# Reading a nanobody interface on a bacterial phospholipase

The binder covers a patch of strands and neighbouring loops on a phospholipase from the Terrabacteria group, where a tryptophan lies among charged side chains and accessible backbone. All structures and binding effects here are computed, not measured.

Target sequence: MAVVLDIGDGVGALVLYLPAAYRGREIEVSPVGDEGRRTHTGALERRTARGAFCAAVYPALAEGWWRIWGDDPALPSRALIESGAVSEVDWR

Starting nanobody (VHH): QVQLVESGGGLVQPGGRLRLSCAASGFTNDNIIMQWYRQSPGTERELVAAIAIRRGATDYGDSVKGRFTISRDNAKTTVYLEMNSLKPEDTATYYCSAQTATGHYWGRGTQVTVSS

The two are predicted to dock like this:
Amino acid sequence: MAVVLDIGDGVGALVLYLPAAYRGREIEVSPVGDEGRRTHTGALERRTARGAFCAAVYPALAEGWWRIWGDDPALPSRALIESGAVSEVDWR
Amino acid sequence: QVQLVESGGGLVQPGGRLRLSCAASGFTNDNIIMQWYRQSPGTERELVAAIAIRRGATDYGDSVKGRFTISRDNAKTTVYLEMNSLKPEDTATYYCSAQTATGHYWGRGTQVTVSS
């Protein structure tokens, strides 16, 4: 008998690490193949002993490939979201 | 130290085939997305294909879907791009990249030229 967490319902999270200059910017993501279904979140500043940075957190994305929208085509533009997992992408 | 080394580029005629390889080393785990990008002079670098190394899930840019296939070897140290039905517009420098939780790494690139 176990307490069931609803982690197998096809939903995962994405954390996008950002330079501090991104503070307050909103970064859109969409499922690959459904680019009109965009969602976004704001970059929040974080501070560590090594300096300041921002992160955008998308707490509930459907599993599958997602596109991260940005101006620099050399930055990672893809994340794979897995049910019950947190995916991390580094734009710093 | 992460290293990515591309090989397999060259000159090929339209309709031809090429296979690119990317030898990857220096990673501490298999939670990585390996990717091929390409860039022609005067254009922006564009995503060609991606593979999640652990699960083998793949994704492709629209311009190459159905013609190119990304894959990995059983040891997960080499990623391939099989390019079929090549067109002059596929001419570009092809870059291997690796996307991890803590960084995004690039190879030096290999040239593919599709010309009569």
């Amino acid at each position: 008998m176990a307490v069931v967490l609803d982690i197998g319902d096809g939903v995962g999270a994405l954390v996008l690490y950002l330079p501090a200059a991104y503070r307050g910017r909103e970064i859109e993501v969409s499922p690959v193949g459904d680019e009109g279904r965009r969602t976004h979140t704001g970059a929040l500043e974080r501070r560590t002993a090594r300096g300041a940075f921002c992160a955008a957190v998308y707490p509930a994305l459907a599993e599958g490939w997602w596109r991260i929208w940005g101006d620099d085509p050399a930055l990672p533009s893809r994340a794979l979201i897995e049910s019950g997992a947190v995916s991390e992408v580094d734009w710093r | 130290q992460v290293q990515l080394v591309e090989s397999g580029g060259g000159l090929v005629q339209p309709g031809g085939r090429l296979r690119l390889s990317c030898a990857a080393s220096g990673f501490t785990n298999d939670n990585i997305i390996m990717q091929w990008y390409r860039q022609s002079p005067g254009t922006e670098r564009e995503l060609v294909a991606a593979i999640a190394i652990r699960r083998g899930a793949t994704d492709y840019g629209d311009s190459v879907k159905g013609r190119f296939t990304i894959s990995r070897d059983n040891a997960k140290t080499t990623v391939y791009l099989e390019m079929n039905s090549l067109k002059p517009e596929d001419t570009a420098t092809y870059y291997c990249s690796a996307q991890t939780a803590t960084g995004h790494y690039w190879g030096r690139g290999t040239q593919v030229t599709v010309s009569s």

Numbering is sequential along each chain, not by an antibody scheme. At the outset, the binder's CDR1 and CDR2 rest on target Trp65, and CDR2 forms salt bridges with Arg78 and Glu82. CDR3 follows the target's Ala74–Pro76 loop and reaches Glu88.

Each step mutates the binder and compares it with the reference, the best design so far. Mutations are carried forward only when a variant becomes the reference.

## 1. Arg55→Asn + Ala101→Tyr

Arg55 in CDR2 pairs with target Glu82, and Ala101 in CDR3 rests against Glu88. Were the binder to take on both mutations, the predicted result would be a large loss of binding. No reliable complex emerges. Either the missing charge or the added bulk could be responsible.

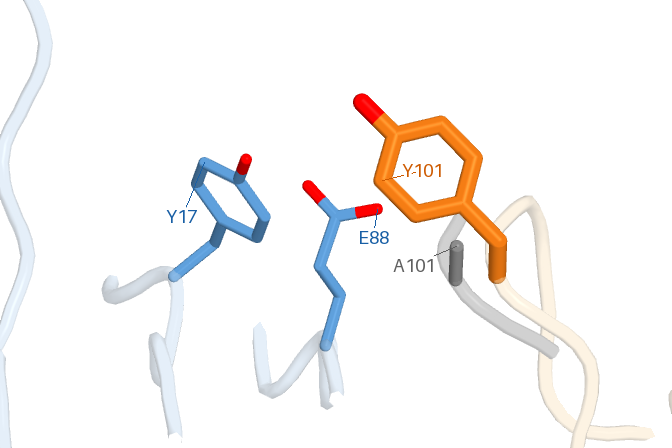
Ala101→Tyr near target Tyr17 and Glu88, with the old side chain gray, the new one orange and target residues blue. Only one of the repeated predictions is pictured each time, with dashes for its possible hydrogen bonds; the text follows the consensus of the predictions, so the two can differ.

## 2. Asn29→Thr + His104→Leu

Asn29 in CDR1 has no consistent target contact, while His104 in CDR3 hydrogen-bonds to the target's Ala74 backbone and lies against Pro76. The pair makes predicted binding much weaker. The binder's placement becomes uncertain. Leucine lacks histidine's polar ring, making it the likelier cause.

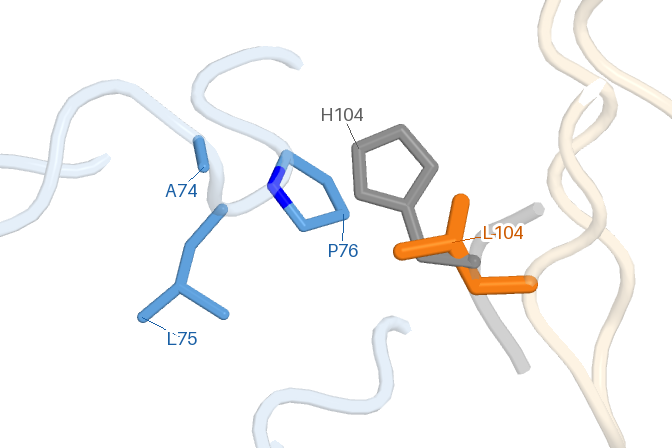
His104→Leu beside target Ala74, Leu75 and Pro76.

## 3. Asp59→His + Thr100→Ala

Asp59 in CDR2 contacts target Trp65 and forms a salt bridge with Arg78. Thr100 in CDR3 only grazes Glu88 and Asp90. With these mutations in place, the target is predicted to be engaged far worse than by the reference. No dependable arrangement appears; histidine may remove the charge pairing without offering a good fit in return.

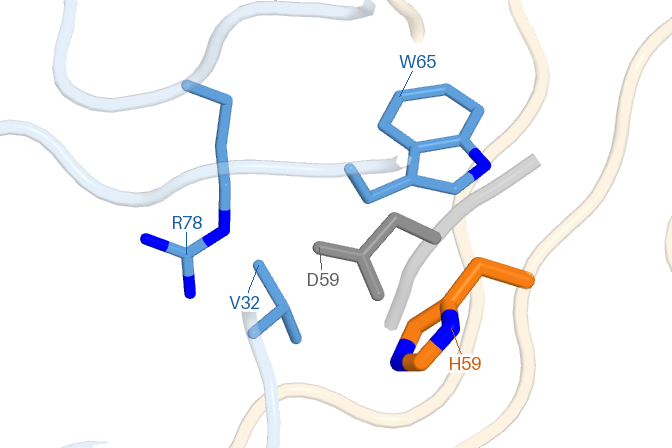
Asp59→His among target Val32, Trp65 and Arg78.

## 4. Thr102→Asn + His104→Asp

Thr102 in CDR3 brushes target Asp90, and His104 holds the Ala74–Pro76 loop. The predicted binding verdict: greatly worsened. The complex is unresolved, but a short carboxylate plausibly suits this largely nonpolar loop poorly.

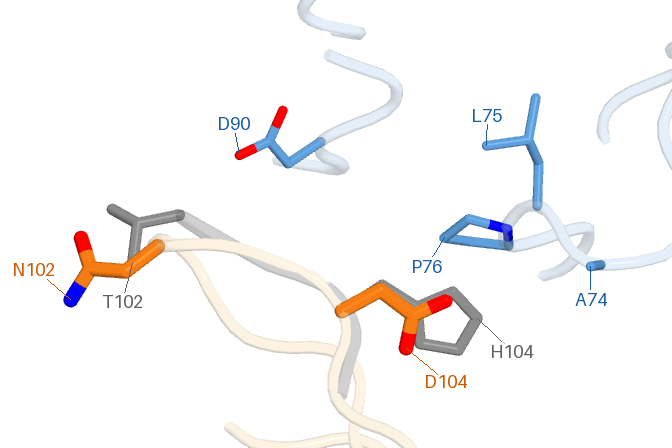
His104→Asp + Thr102→Asn, overlaid on the reference pose, with target Ala74, Leu75, Pro76 and Asp90.

## 5. Ile33→Phe + Thr102→Arg

Ile33 in CDR1 leans on target Trp65, while Thr102 sits at the margin by Asp90. Swapped into the reference, these changes severely impair predicted binding. No convincing docking remains. A rigid phenyl ring may not fit the space isoleucine occupies.

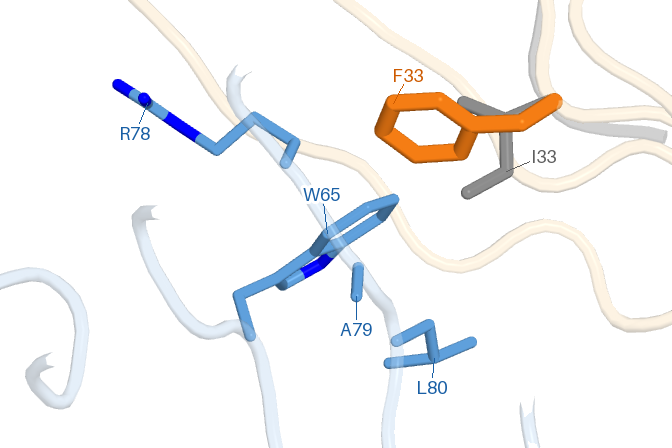
Ile33→Phe, overlaid on the reference pose, near target Trp65, Arg78 and Leu80.

## 6. Ala57→Arg + His104→Phe

Ala57 in CDR2 touches target Trp65, and His104 meets Ala74 and Pro76. Were the binder to adopt this pair, the expected result would be a large loss of binding. Its position is again undefined. Arginine may crowd Trp65, and phenylalanine keeps a ring but loses histidine's hydrogen-bonding nitrogens.

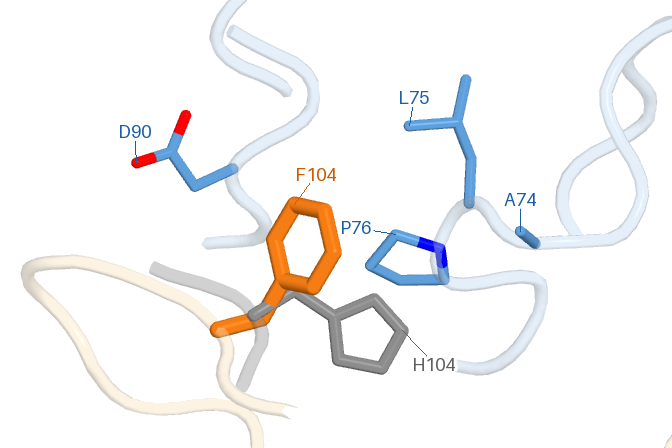
His104→Phe, overlaid on the reference pose, with target Ala74, Leu75, Pro76 and Asp90.

## 7. Arg55→Leu + Gln99→Lys

Arg55 pairs with target Glu82. Gln99 in CDR3 lies on Pro76 and hydrogen-bonds to the Arg78 backbone. The mutations make computed binding far weaker. There is no trustworthy structure to inspect, but leucine cannot hydrogen-bond to glutamate, and lysine would bring positive charge near Arg78.

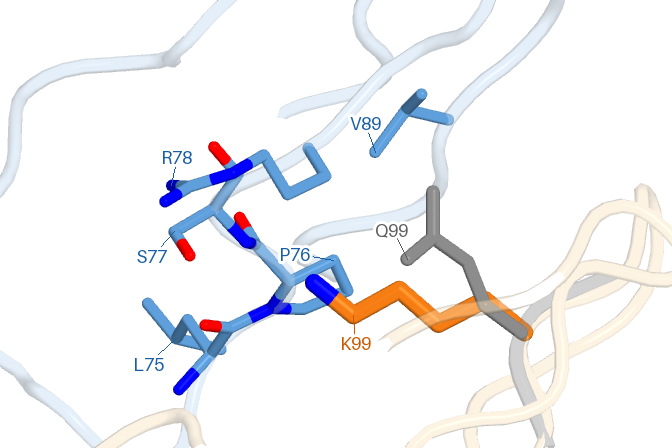
Gln99→Lys, overlaid on the reference pose, near target Pro76, Ser77 and Arg78.

## 8. Ile33→Gly + Ala101→Val

Ile33 contacts target Trp65, and Ala101 contacts Glu88. With both replaced, modelled engagement is much worse than for the reference. The binder finds no clear seat. Glycine probably leaves a gap beside the tryptophan, although valine may contribute too.

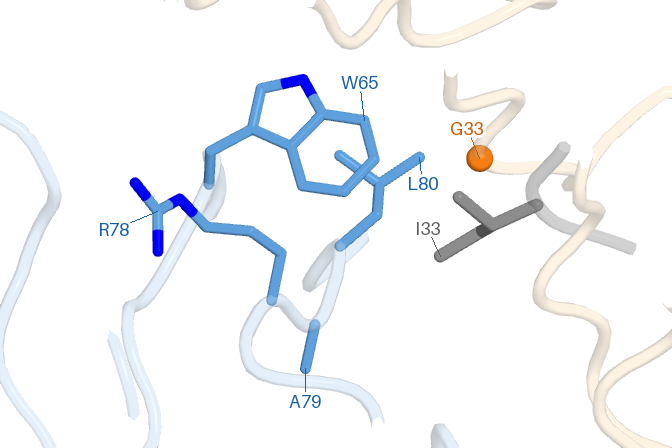
Ile33→Gly beside target Trp65, Arg78 and Leu80.

## 9. Arg55→Asn + Asp59→Leu

Arg55 and Asp59 form the salt bridges to target Glu82 and Arg78, respectively, and Asp59 also touches Trp65. The predicted verdict on binding: improved. This variant becomes the reference.

Asn55 hydrogen-bonds to Glu82, and Leu59 nestles against Val32 and Trp65. Target Arg78 gains packing from binder Ile33 and a hydrogen bond from Tyr37, while Gln99 bonds to the target's Ser77 backbone. Binder Glu44, Leu47 and Ala57 lose their packing on Pro73, Arg78 and Trp65, respectively.

Nonpolar cover for Val32 and Trp65 may be worth more than an exposed salt bridge, though neither mutation is isolated. Asn55 is evidently tolerated here, which shifts suspicion in step 1 toward Tyr101.

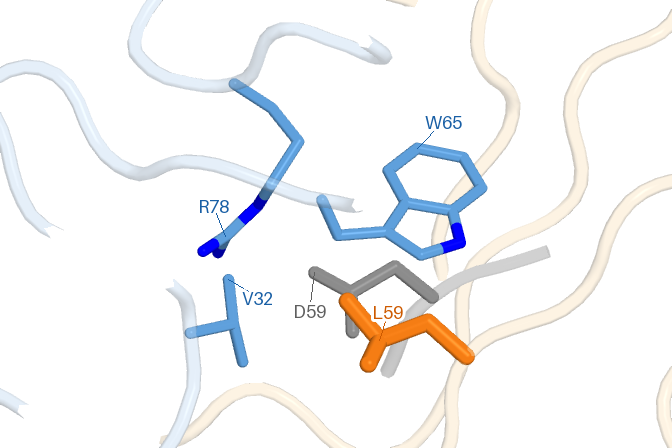
Asp59→Leu among target Val32, Trp65 and Arg78.

## 10. Leu59→Asp + His104→Leu

Leu59 covers target Val32 and Trp65. His104 now lies on Ala74 and Leu75, sharing a backbone-to-backbone hydrogen bond with Ala74. Introduced into the reference, these changes sharply impair predicted binding. The binder docks differently: Asp59 regains the Arg78 salt bridge, but Leu104 makes no lasting contact. That bridge apparently cannot offset the lost packing and loop contacts.

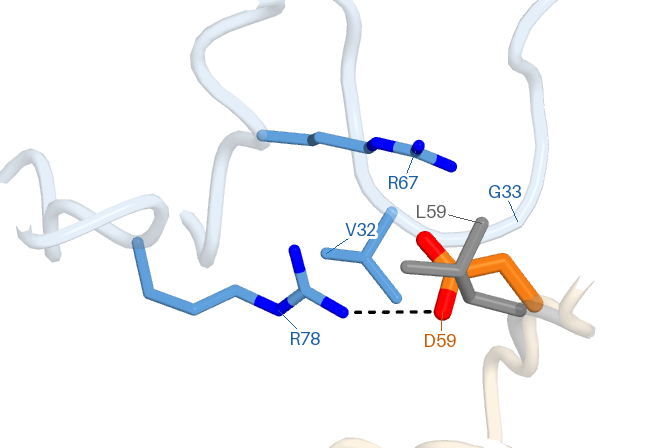
Leu59→Asp, with the old binder overlaid on the new pose, near target Val32, Gly33, Arg67 and Arg78.

## 11. Ile33→Leu + Ala50→Tyr

Ile33 packs against target Trp65 and Arg78, while Ala50 in CDR2 skims Trp65. Were the binder to carry both mutations, the predicted result would be a major loss of binding. No credible complex forms. Tyrosine may overfill the space by Trp65, or leucine's different branching may fit badly.

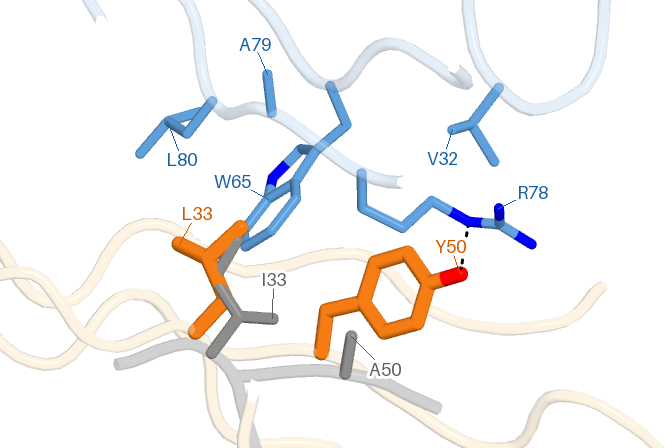
Ile33→Leu + Ala50→Tyr around target Val32, Trp65, Arg78 and Leu80.

## 12. Gly103→Glu + His104→Tyr

Gly103 in CDR3 lightly touches target Ala74 and Pro76, and His104 grips Ala74 and Leu75. The pair makes predicted binding weaker.

Glu103 stays peripheral. Tyr104 spreads over Ala74, Leu75 and Pro76 and hydrogen-bonds to Ser77, while binder Gln35 gains a bond to Arg78 and Ala57 meets Leu80. However, the backbone bond to Ala74 disappears, as does the one from binder Trp106 to the Pro73 backbone. Those bonds may matter more than the added contacts.

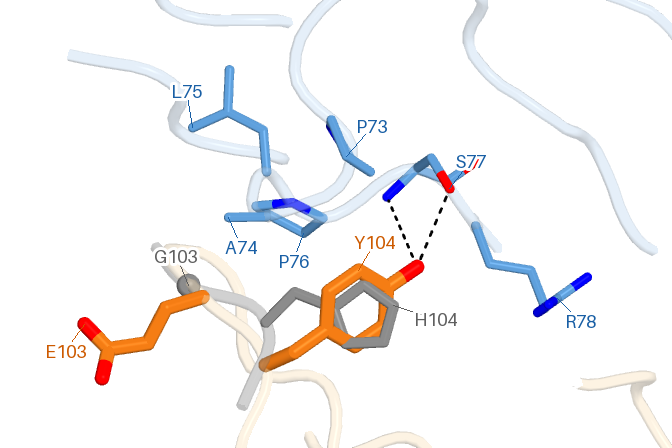
His104→Tyr + Gly103→Glu along the target stretch from Pro73 to Arg78.

## 13. Ile33→Thr + Leu59→Ile

Both old residues touch target Trp65, with Ile33 also reaching Arg78 and Leu59 reaching Val32. With the pair in place, the target is expected to be engaged far worse than by the reference.

Ile59 keeps leucine's partners, but Thr33 no longer reaches Arg78, and binder Thr58 loses its backbone hydrogen bond with Trp65. New contacts from binder Ala57 to Trp65 and His104 to the Pro73 backbone do not compensate. The smaller, more polar threonine is a plausible cause.

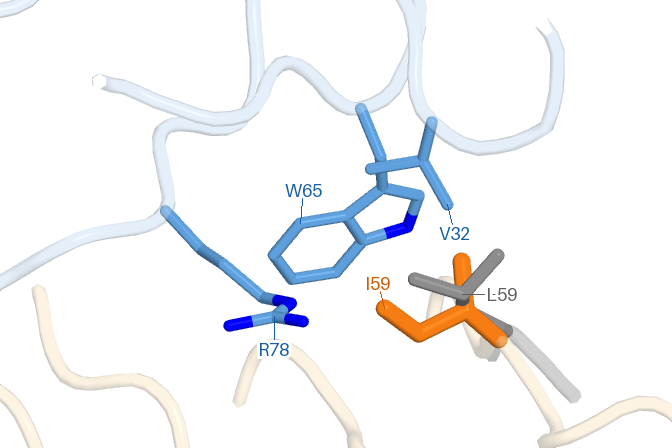
Leu59→Ile among target Val32, Trp65 and Arg78.

## 14. Thr102→Arg + Gly103→Tyr

Thr102 now rests on target Asp90, and Gly103 grazes Ala74 and Pro76. The computed binding verdict: about steady, so the reference stays. Arg102 forms a salt bridge with Asp90 but also approaches target Arg92, so attraction and repulsion may cancel. Tyr103 makes little contact. This tolerance of Arg102 points toward Phe33 in step 5, although the background differs.

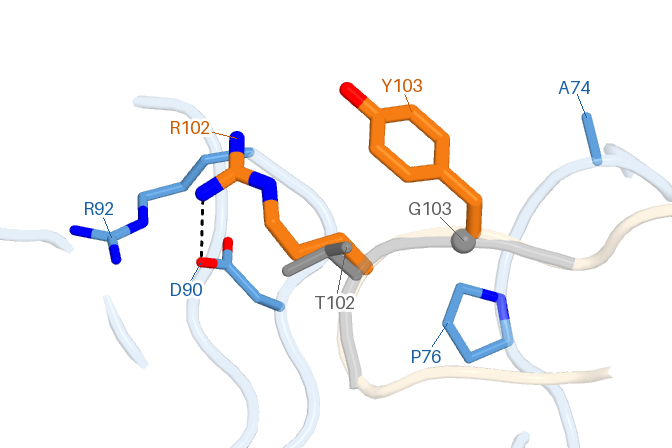
Thr102→Arg + Gly103→Tyr with target Ala74, Pro76, Asp90 and Arg92.

## 15. Ile33→Val + Ala57→Leu

Ile33 spans target Trp65 and Arg78, while Ala57 brushes Trp65 and Leu80. Placed in the reference, these changes strongly impair predicted binding. Leu57 settles on Leu80, but Val33 retains only Trp65. As with threonine, the shorter side chain misses Arg78, suggesting that isoleucine's reach matters.

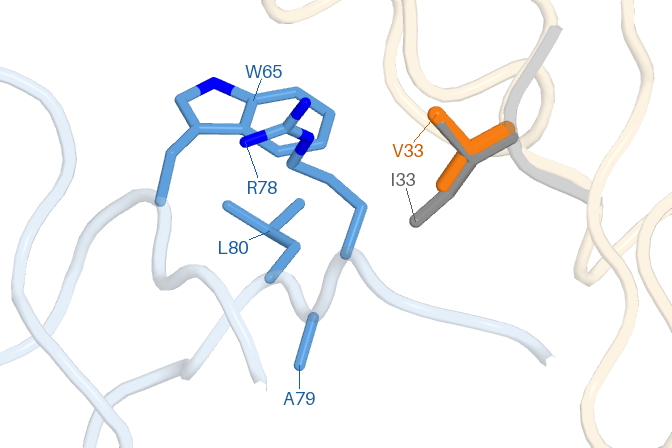
Ile33→Val beside target Trp65, Arg78 and Leu80.

## 16. Leu59→Asp + His104→Arg

Leu59 sits on target Val32 and Trp65, and His104 on Ala74 and Leu75. Were the binder to take on these mutations, the modelled result would be a large loss of binding. No reliable orientation is found. As in step 10, disturbing both patches together may leave too little to hold it.

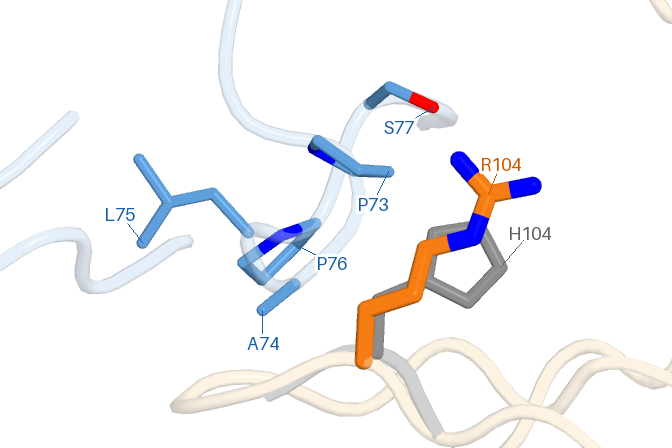
His104→Arg, overlaid on the reference pose, along target Pro73 to Ser77.

## 17. Leu59→Val + Thr100→Phe

Leu59 contacts target Val32 and Trp65, while Thr100 now just skirts Pro76. The pair makes predicted binding stronger, and the variant becomes the reference.

Val59 keeps both partners, and Phe100 still scarcely meets Pro76. Elsewhere, binder Gln35 hydrogen-bonds to Arg78, Leu47 packs against it, and Ala50 closes on Trp65. The smaller valine may let this face seat more snugly, but an indirect effect of Phe100 cannot be excluded.

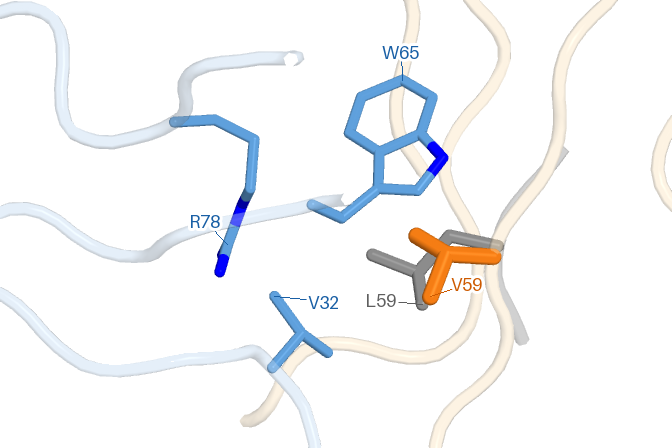
Leu59→Val among target Val32, Trp65 and Arg78.

## 18. Val59→Gly + Ala101→Tyr

Val59 covers target Val32 and Trp65, and Ala101 shares a backbone hydrogen bond with Asp90. With these mutations in place, predicted engagement is far worse than for the reference.

Tyr101 keeps that bond and lies along Glu88, Val89 and Asp90, and binder Leu47 reaches Val32. But Gly59 hardly touches Trp65, and Arg78 loses binder Ile33 and Gln35. Glycine probably hollows out the interface, and tyrosine may also shift the binder.

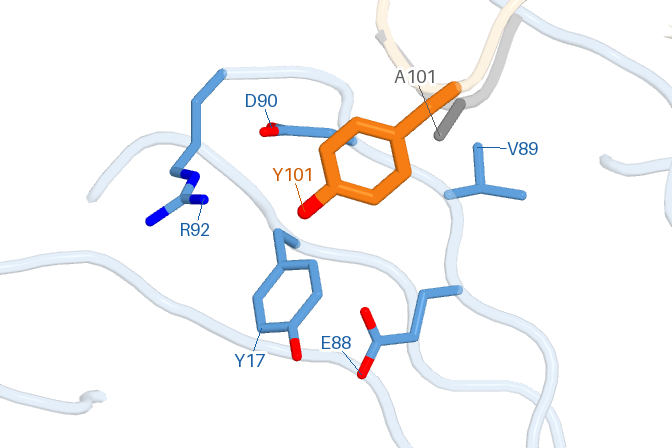
Ala101→Tyr near target Tyr17, Glu88, Val89, Asp90 and Arg92.

## What this target asks of a binder

The best design comes from step 17 and carries Arg55→Asn + Asp59→Val + Thr100→Phe. Its predicted binding is far better than that of the start, and its interface is modelled with confidence.

Final sequence: QVQLVESGGGLVQPGGRLRLSCAASGFTNDNIIMQWYRQSPGTERELVAAIAIRNGATVYGDSVKGRFTISRDNAKTTVYLEMNSLKPEDTATYYCSAQFATGHYWGRGTQVTVSS

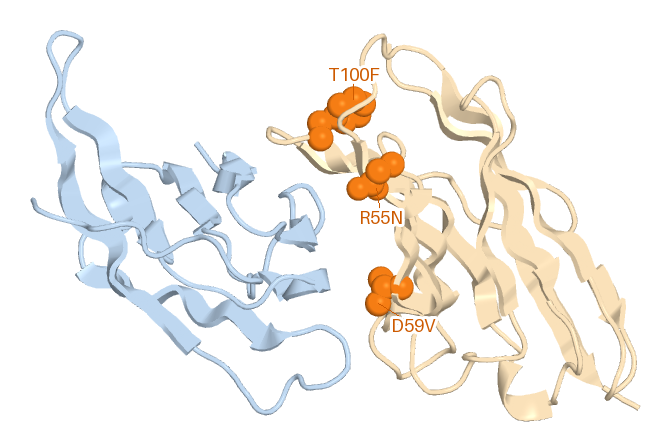
The final complex, with the target pale blue, the binder pale orange and side chains that differ from the start as orange spheres.

The predictions favor compact nonpolar side chains around target Trp65: Ile33, Ala50, Ala52 and Val59, the last also covering Val32. Binder Thr58 adds a backbone hydrogen bond. Target Arg78 is served without a salt bridge, through hydrogen bonds from Gln35 and Tyr37 and packing from Ile33, Leu47 and Gln99. Target Glu82 takes polar partners, here Asn55 and a salt bridge from Arg54.

Along the target's Pro73–Arg78 stretch, the predictions favor keeping Gln99, His104 and Trp106, which combine packing with hydrogen bonds to the backbone. Binder Ala101 and Thr102 hold the edge at Asp90, and positions 102 and 103 appear to accept larger residues without gain.

Because mutations come in pairs, the cautions are inferences. The predictions argue against replacing Ile33 or His104, against glycine or a return to aspartate at 59, and against tyrosine at 50 or 101. They favor a close fit around Trp65 and Arg78, with backbone bonds preserved, over extra contacts at the rim.